Designing a minibinder against an AsnC family transcriptional regulator

An isoleucine projects from a helix of the target, an AsnC family transcriptional regulator, offering a nonpolar foothold among charged neighbours. A 63-residue minibinder lays two helices across this region and the adjoining strands.

Target sequence: MPLKEFKIDSKDREIITLLIENPDISQKEIAERINLTQPSVAMRLKKLKEMGAIERCCGINPPKLGLHLARVDVVSKDTEGLLKRFRDCPYFLNGFVLSGKKNVCLLFVGEDIPTLEAIVNEHIRPLDEVESVEFNIVISTAKKLIAPVRMHIEQVEKPPCGIEIECRNCPIFKAQRCLGCPAIGQYRGSFW

Starting binder sequence: GGAEVRRYRRYYRRIRRLFRNVRREFRRYERRGEATEWMRSIYEQVRDIMRYQLAMYRYYRRQ

Backbone model:
Amino acid sequence: MPLKEFKIDSKDREIITLLIENPDISQKEIAERINLTQPSVAMRLKKLKEMGAIERCCGINPPKLGLHLARVDVVSKDTEGLLKRFRDCPYFLNGFVLSGKKNVCLLFVGEDIPTLEAIVNEHIRPLDEVESVEFNIVISTAKKLIAPVRMHIEQVEKPPCGIEIECRNCPIFKAQRCLGCPAIGQYRGSFW
Amino acid sequence: GGAEVRRYRRYYRRIRRLFRNVRREFRRYERRGEATEWMRSIYEQVRDIMRYQLAMYRYYRRQ
């Protein structure tokens, strides 16, 4: 569909701000706060959703649920292929193609850091398209990082990232240095 | 083999660099009285990985 120019007035901006601050705010309370009728608020919300100006999602606060966040910066010969490889990995939060020398950034969440390091060393560094990797752990954030993370994962027979070795045959998993993939039946963590 | 020695040498060098950076940041938070148990857990876990990779490197080097 062709994109349309956003036409957002000051009342629309107030509505968006109220929703950002409290996603459960009622249309009645919005109307009271911004001095509009409830039908007027409903009409504006419909417009904003149809335009794609607002989008509703539920997320978690990963550190509050015991998830560490890893930032993995990569020099890759195949940026889109690398993103595609991890899109269905339960540990994968999101990824970015960037304009710098390190042209891919991957974000992972995990219950412990040894597992995150194992993903990097066993699933990323060996890839032919990967020229270099910098692995970092997020120590703190300026604002809460709210992210959608699925806590129930339907089981599959092979890891979504396409790695061929199963956890039961993986030396790192057998050494208790990796919790395994939540999407296959050998995962031994507690978050998923 | 020679391949495992080189692998764990690289793993150790990389995690040691990460550990130095984590330690530096953690100590900055300690000096400000702002270090949390979460941050201490990060520090301890990265230190543990570094010790493990060094132990693996030494093990394979002696093979």
């Amino acid at each position: 569909m062709p994109l349309k120019e956003f036409k957002i007035d000051s009342k629309d901006r107030e509505i968006i701000t109220l929703l950002i601050e409290n996603p459960d705010i009622s249309q009645k309370e919005i109307a009271e706060r911004i001095n509009l009728t409830q039908p007027s608020v409903a009409m504006r919300l419909k417009k904003l959703k149809e335009m794609g100006a607002i989008e509703r999602c539920c997320g978690i606060n990963p550190p509050k649920l015991g998830l560490h966040l890893a930032r993995v910066d990569v020099v890759s010969k195949d940026t889109e292929g690398l993103l595609k490889r991890f899109r269905d990995c339960p540990y994968f939060l999101n990824g970015f193609v960037l304009s710098g020398k390190k042209n891919v950034c991957l974000l992972f969440v995990g219950e412990d850091i040894p597992t995150l390091e194992a993903i990097v060393n066993e699933h990323i560094r060996p890839l032919d398209e990967v020229e270099s990797v910098e692995f970092n752990i997020v120590i703190s954030t300026a604002k809460k990082l709210i992210a959608p993370v699925r806590m129930h994962i339907e089981q599959v027979e092979k890891p979504p990232c396409g790695i061929e070795i199963e956890c039961r045959n993986c030396p790192i998993f057998k050494a208790q240095r990796c919790l395994g993939c939540p999407a296959i039946g050998q995962y031994r963590g507690s978050f998923w | 083999g020679g391949a495992e020695v080189r692998r764990y040498r690289r793993y150790y060098r990389r995690i040691r660099r990460l550990f130095r950076n984590v330690r530096r940041e953690f100590r900055r938070y300690e000096r400000r009285g702002e270090a949390t148990e979460w941050m201490r857990s990060i520090y301890e876990q990265v230190r543990d990985i570094m010790r493990y990779q060094l132990a693996m490197y030494r093990y394979y080097r002696r093979q």

All structures and outcomes here come from computation, with no affinity measured.

That isoleucine, target I113, meets I42, Q45, V46 and I49 on the binder's second helix, while the first helix reaches from target N121 and R125 to I139 and S140. Each candidate makes substitutions in the working design, the best binder so far, which is initially the starting sequence.

1. What does R14K+V22I+Y52L do? It scores far below the working design. Beforehand, binder R14 lies against the similarly charged target R125, V22 grazes target I139, and Y52 rests on target R177. The substitutions look mild, apart from the loss of an aromatic ring, but the candidate cannot be placed reliably, so contacts cannot explain the drop.

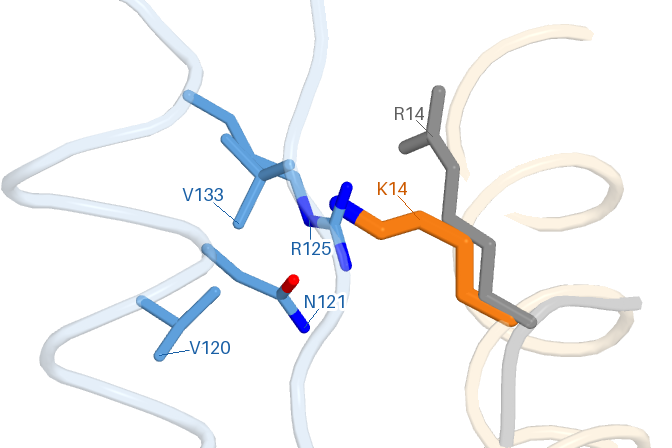
R14K, overlaid on the earlier design's pose near N121 and R125, with the old side chain gray, the new one orange and target residues blue. Only one of the repeated predictions is pictured each time, with dashes for its possible hydrogen bonds; the text follows the consensus of the predictions, so the two can differ.

2. How does I15L+E25D+Y52H fare? It is predicted to bind more weakly. L15 sits more fully against target E117, the shorter D25 still reaches target I139, and H52 adds a hydrogen bond to target R177. However, binder Y11 switches its hydrogen bond from target E122 to E117, and binder Q53 loses its own to E117. This rearrangement may outweigh the gains.

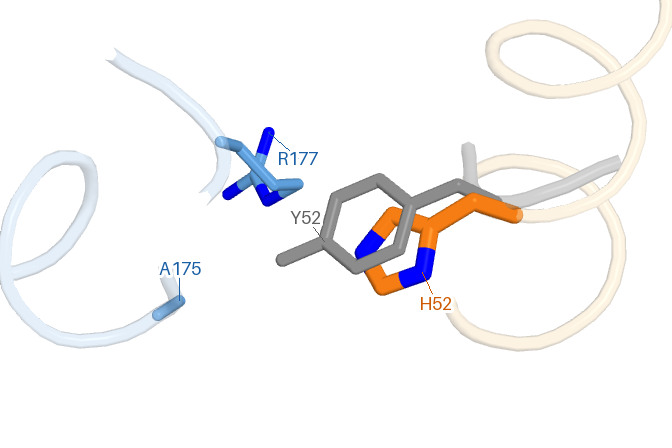
Y52H beside target A175 and R177.

3. What follows from Q45K+Y52L+Q53N, all in the second helix? The candidate scores far below the working design. Binder Q45 originally hydrogen-bonds to target H68 and the I113 backbone, Y52 meets target R177, and Q53 bonds to target E117. Lysine cannot both donate and accept hydrogen bonds as glutamine does, a possible cost, though no dependable model of the complex emerges.

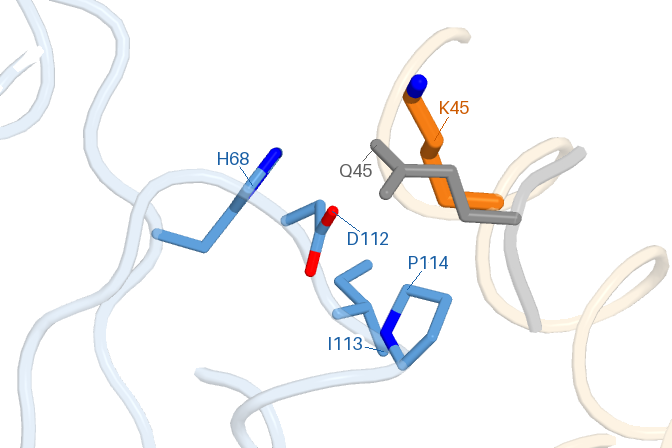
Q45K among target H68, D112, I113 and P114.

4. Where does G1S+W38Y+Q53E land? It scores above the working design and replaces it. Early in the second helix, Y38 keeps tryptophan's contacts with target P63, G66, L67 and H68 and adds a hydrogen bond to the L67 backbone. That bond plausibly helps, although it is not tested alone. S1 makes no lasting target contact, and E53 trades a hydrogen bond with target E117 for a potentially repulsive pairing of negative charges.

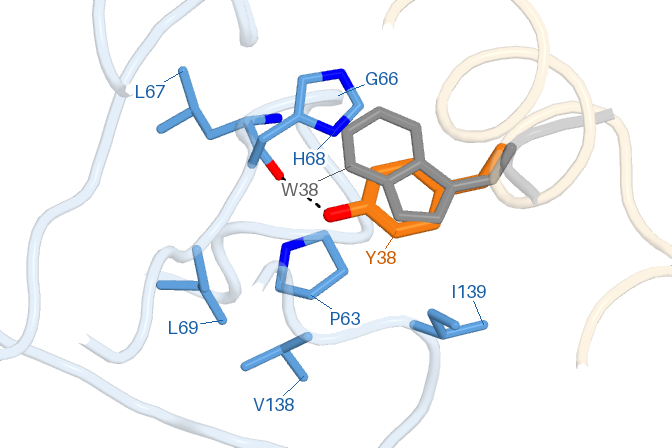
W38Y with target P63, G66, L67 and H68.

5. What happens with I15F+I49H? Predicted binding is much weaker. Binder I15 only brushes target E117, whereas the bulky F15 spreads across I113, P114, E117 and R177. H49 keeps target P114 but loses I113, and binder Y11 loses target N121 and E122. The new rings may disturb a fit that suits the isoleucines.

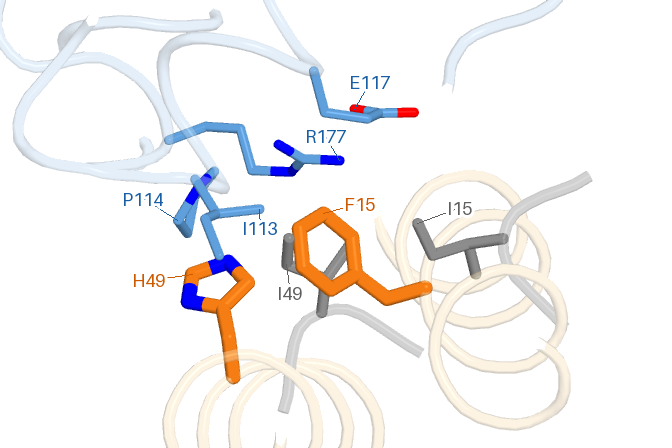
I49H+I15F near target I113, P114, E117 and R177.

6. How does Y11R+Y38W compare? It scores below the working design. In the first helix, R11 forms a salt bridge with target E122, replacing tyrosine's hydrogen bond there and its contact with N121. W38 gives up the bond to the target L67 backbone. Either loss could matter, and the salt bridge apparently does not compensate.

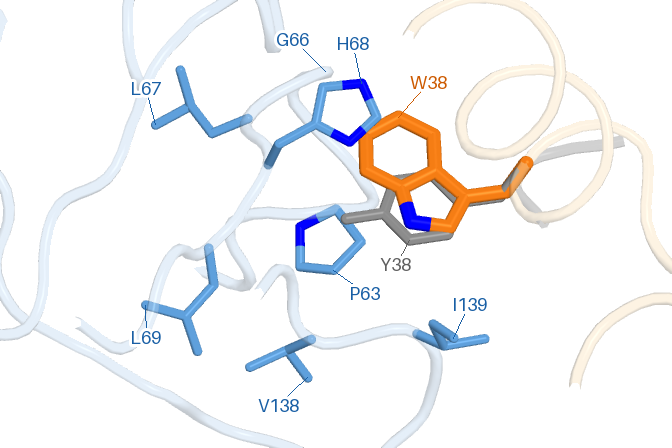
Y38W beside target P63, G66, L67 and H68.

7. What is the effect of Y38G+E53V? The candidate is predicted to bind far more weakly. Glycine removes the ring that covers target P63 and G66 through H68, and it also tends to destabilize helices. Those costs probably exceed any relief from removing the charge near target E117, but the binder's placement is too uncertain to tell.

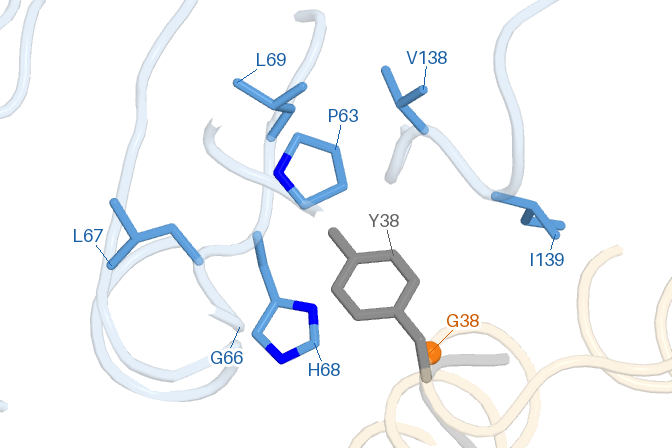
Y38G, overlaid on the earlier design's pose, with target P63, G66, L67 and H68.

8. What about Y11L+M39L+Y52V? This combination scores far below the working design. L11 still touches target N121 but has no hydroxyl for E122. L39 makes fuller contact with target I139, and V52 stays against target R177. The lost hydrogen bond and the removal of two broad rings may contribute, though the contacts change little for so large a fall.

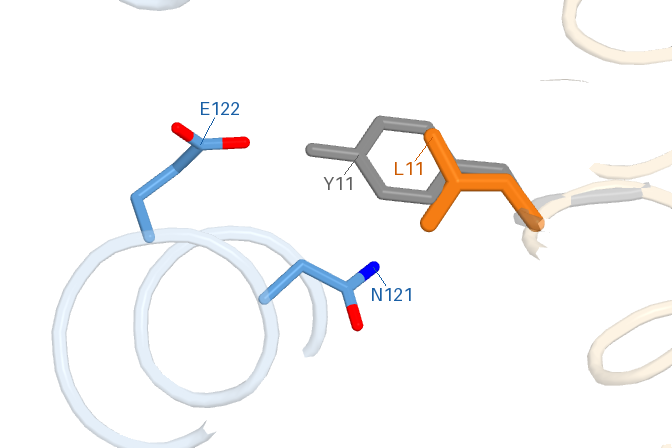
Y11L next to target N121 and E122.

9. How does the binder respond to E25F+Y29L+E53N? Its predicted binding weakens. Late in the first helix, F25 keeps the contact with target I139, but L29 loses tyrosine's hydrogen bond to target S140. Binder Y38 also fits less closely against target L67. New links, a hydrogen bond from N53 to target E117 and a salt bridge from binder D48 to target R177, seem insufficient to offset this.

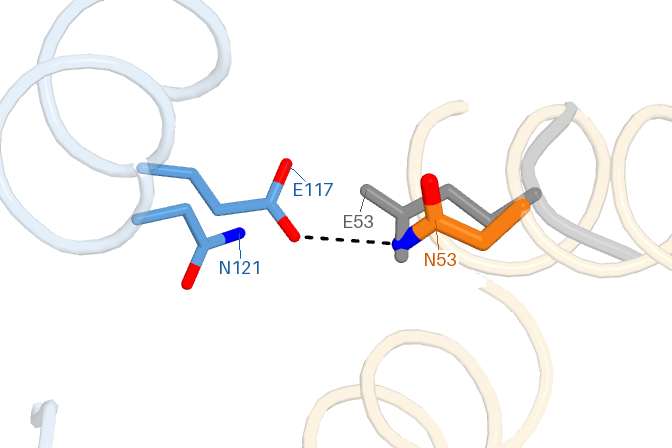
E53N near target E117 and N121.

10. What comes of I15N+M39Q+S41D? It scores below the working design. N15 and D41 turn glancing contacts into hydrogen bonds with target E117 and H68 respectively, while Q39, like methionine, only skims target I139 and S140. The contacts do not explain the decline, though stripping water from polar groups may cost more than the bonds return.

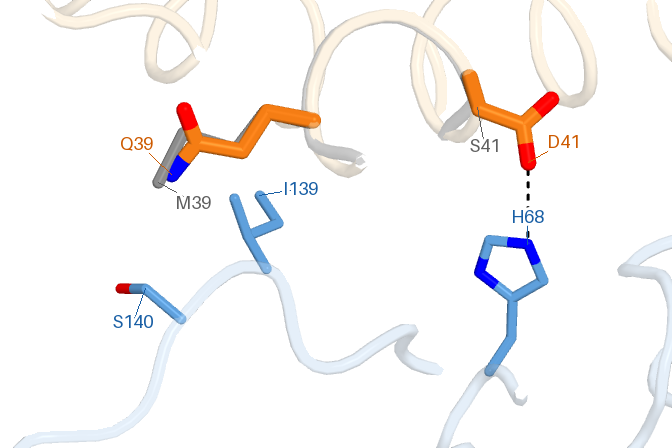
M39Q+S41D with target H68, I139 and S140.

11. Does Y29D+M39I+S41T change the prediction? Yes, to much weaker binding. D29 loses the hydrogen bond to target S140, I39 settles against target I139, and T41 remains at the fringe of target H68. Elsewhere, binder Q45 loses its bond to H68 and binder Y38 its snug fit with target L67. Two new beta-branched residues may unsettle this stretch of helix.

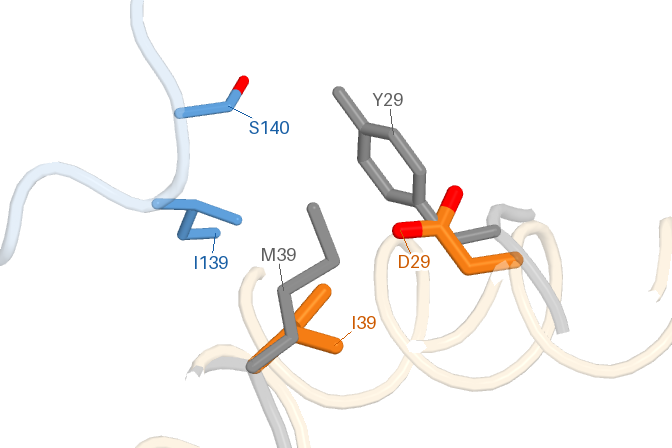
M39I+Y29D beside target I139 and S140.

12. How does Q45V+D48E+E53K score? It falls far below the working design. Valine cannot reproduce glutamine's hydrogen bonds to target H68 and the I113 backbone. E48 lengthens a side chain that scarcely reaches target R177, and K53 could in principle attract target E117. With no trustworthy arrangement predicted, the loss of Q45 is only a likely cause.

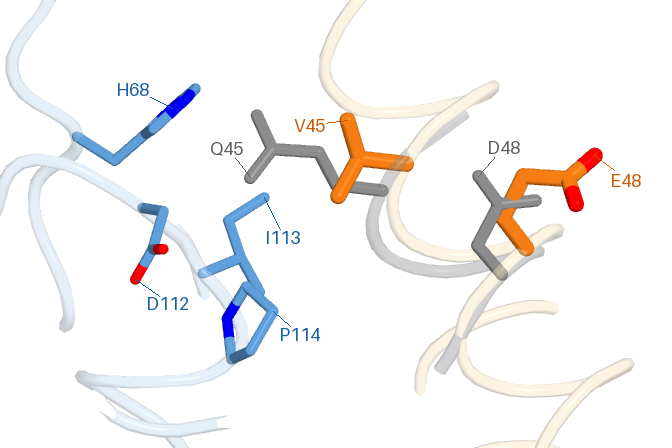
Q45V+D48E with target H68, D112, I113 and P114.

13. What does L18A+M39V+I49Q bring? Binding is predicted to be far weaker. A18 no longer reaches target F135, Q49 exchanges contact with target I113 for a hydrogen bond to E117, and binder I42 loses target I137. Although V39 gains contact with target I139, the nonpolar core of the interface appears eroded.

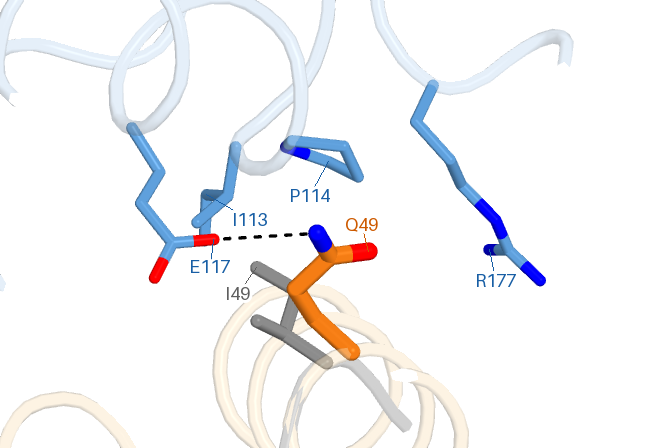
I49Q among target I113, P114, E117 and R177.

14. Where does Y29F+Q45Y+I49R stand? It scores far below the working design. F29 lacks the hydroxyl for target S140, Y45 replaces the amide that bonds to target H68 and I113, and R49 puts a charge where isoleucine meets target I113 and P114. Each could hurt, but the modelled complex is too uncertain to show the new contacts.

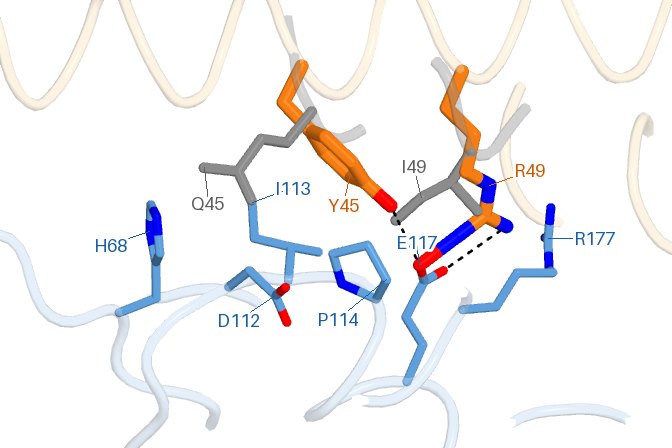
Q45Y+I49R near target H68, I113, P114 and E117.

15. What results from R14D+E37P? The candidate is predicted to bind more tightly and becomes the working design. D14 replaces a pairing of positive charges with a salt bridge to target R125, which binder R10 now also touches. P37 has no persistent target contact, but proline often suits the start of a helix. The charge reversal is the likelier explanation, although the two substitutions are not separated.

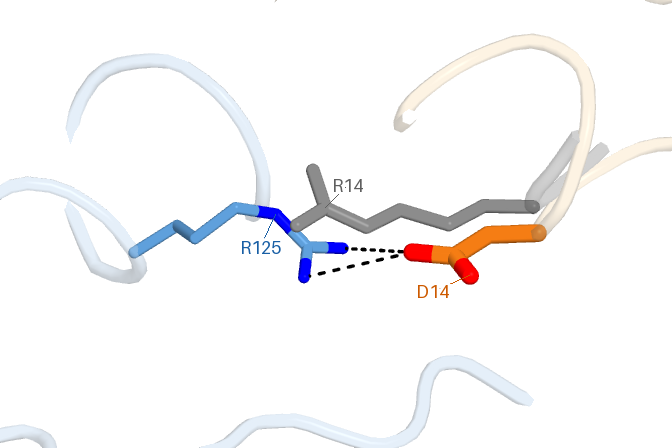
R14D beside target R125.

The best design overall carries G1S+R14D+E37P+W38Y+Q53E, from candidates 4 and 15. It scores far above the start, and its interface is predicted with confidence.

Final binder sequence: SGAEVRRYRRYYRDIRRLFRNVRREFRRYERRGEATPYMRSIYEQVRDIMRYELAMYRYYRRQ

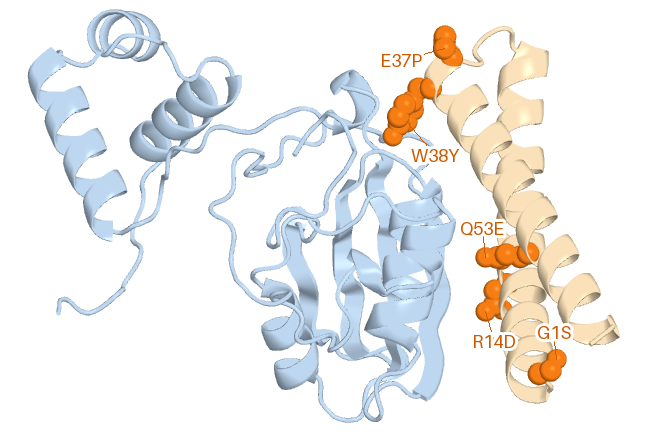
The whole final complex, with the target pale blue, the binder pale orange and side chains that differ from the start as orange spheres.

The predictions favor a nonpolar core, with binder I42, V46 and I49 around target I113 and binder L18 against target F135. Around it they favor side chains that combine close contact with hydrogen bonding: Y38 at the target L67 backbone, Q45 at target H68 and I113, and Y11 at target N121 and E122. They also favor keeping Y29 for target S140 and Y52 for target R177, with an acidic residue at binder position 14 facing target R125.

Because the substitutions come in groups, these preferences remain inferences. The patterns to avoid appear to be shrinking the core or making it polar, removing the interface tyrosines, and replacing Q45. An added hydrogen bond or salt bridge is no guarantee of tighter predicted binding, especially when established contacts are lost along the way.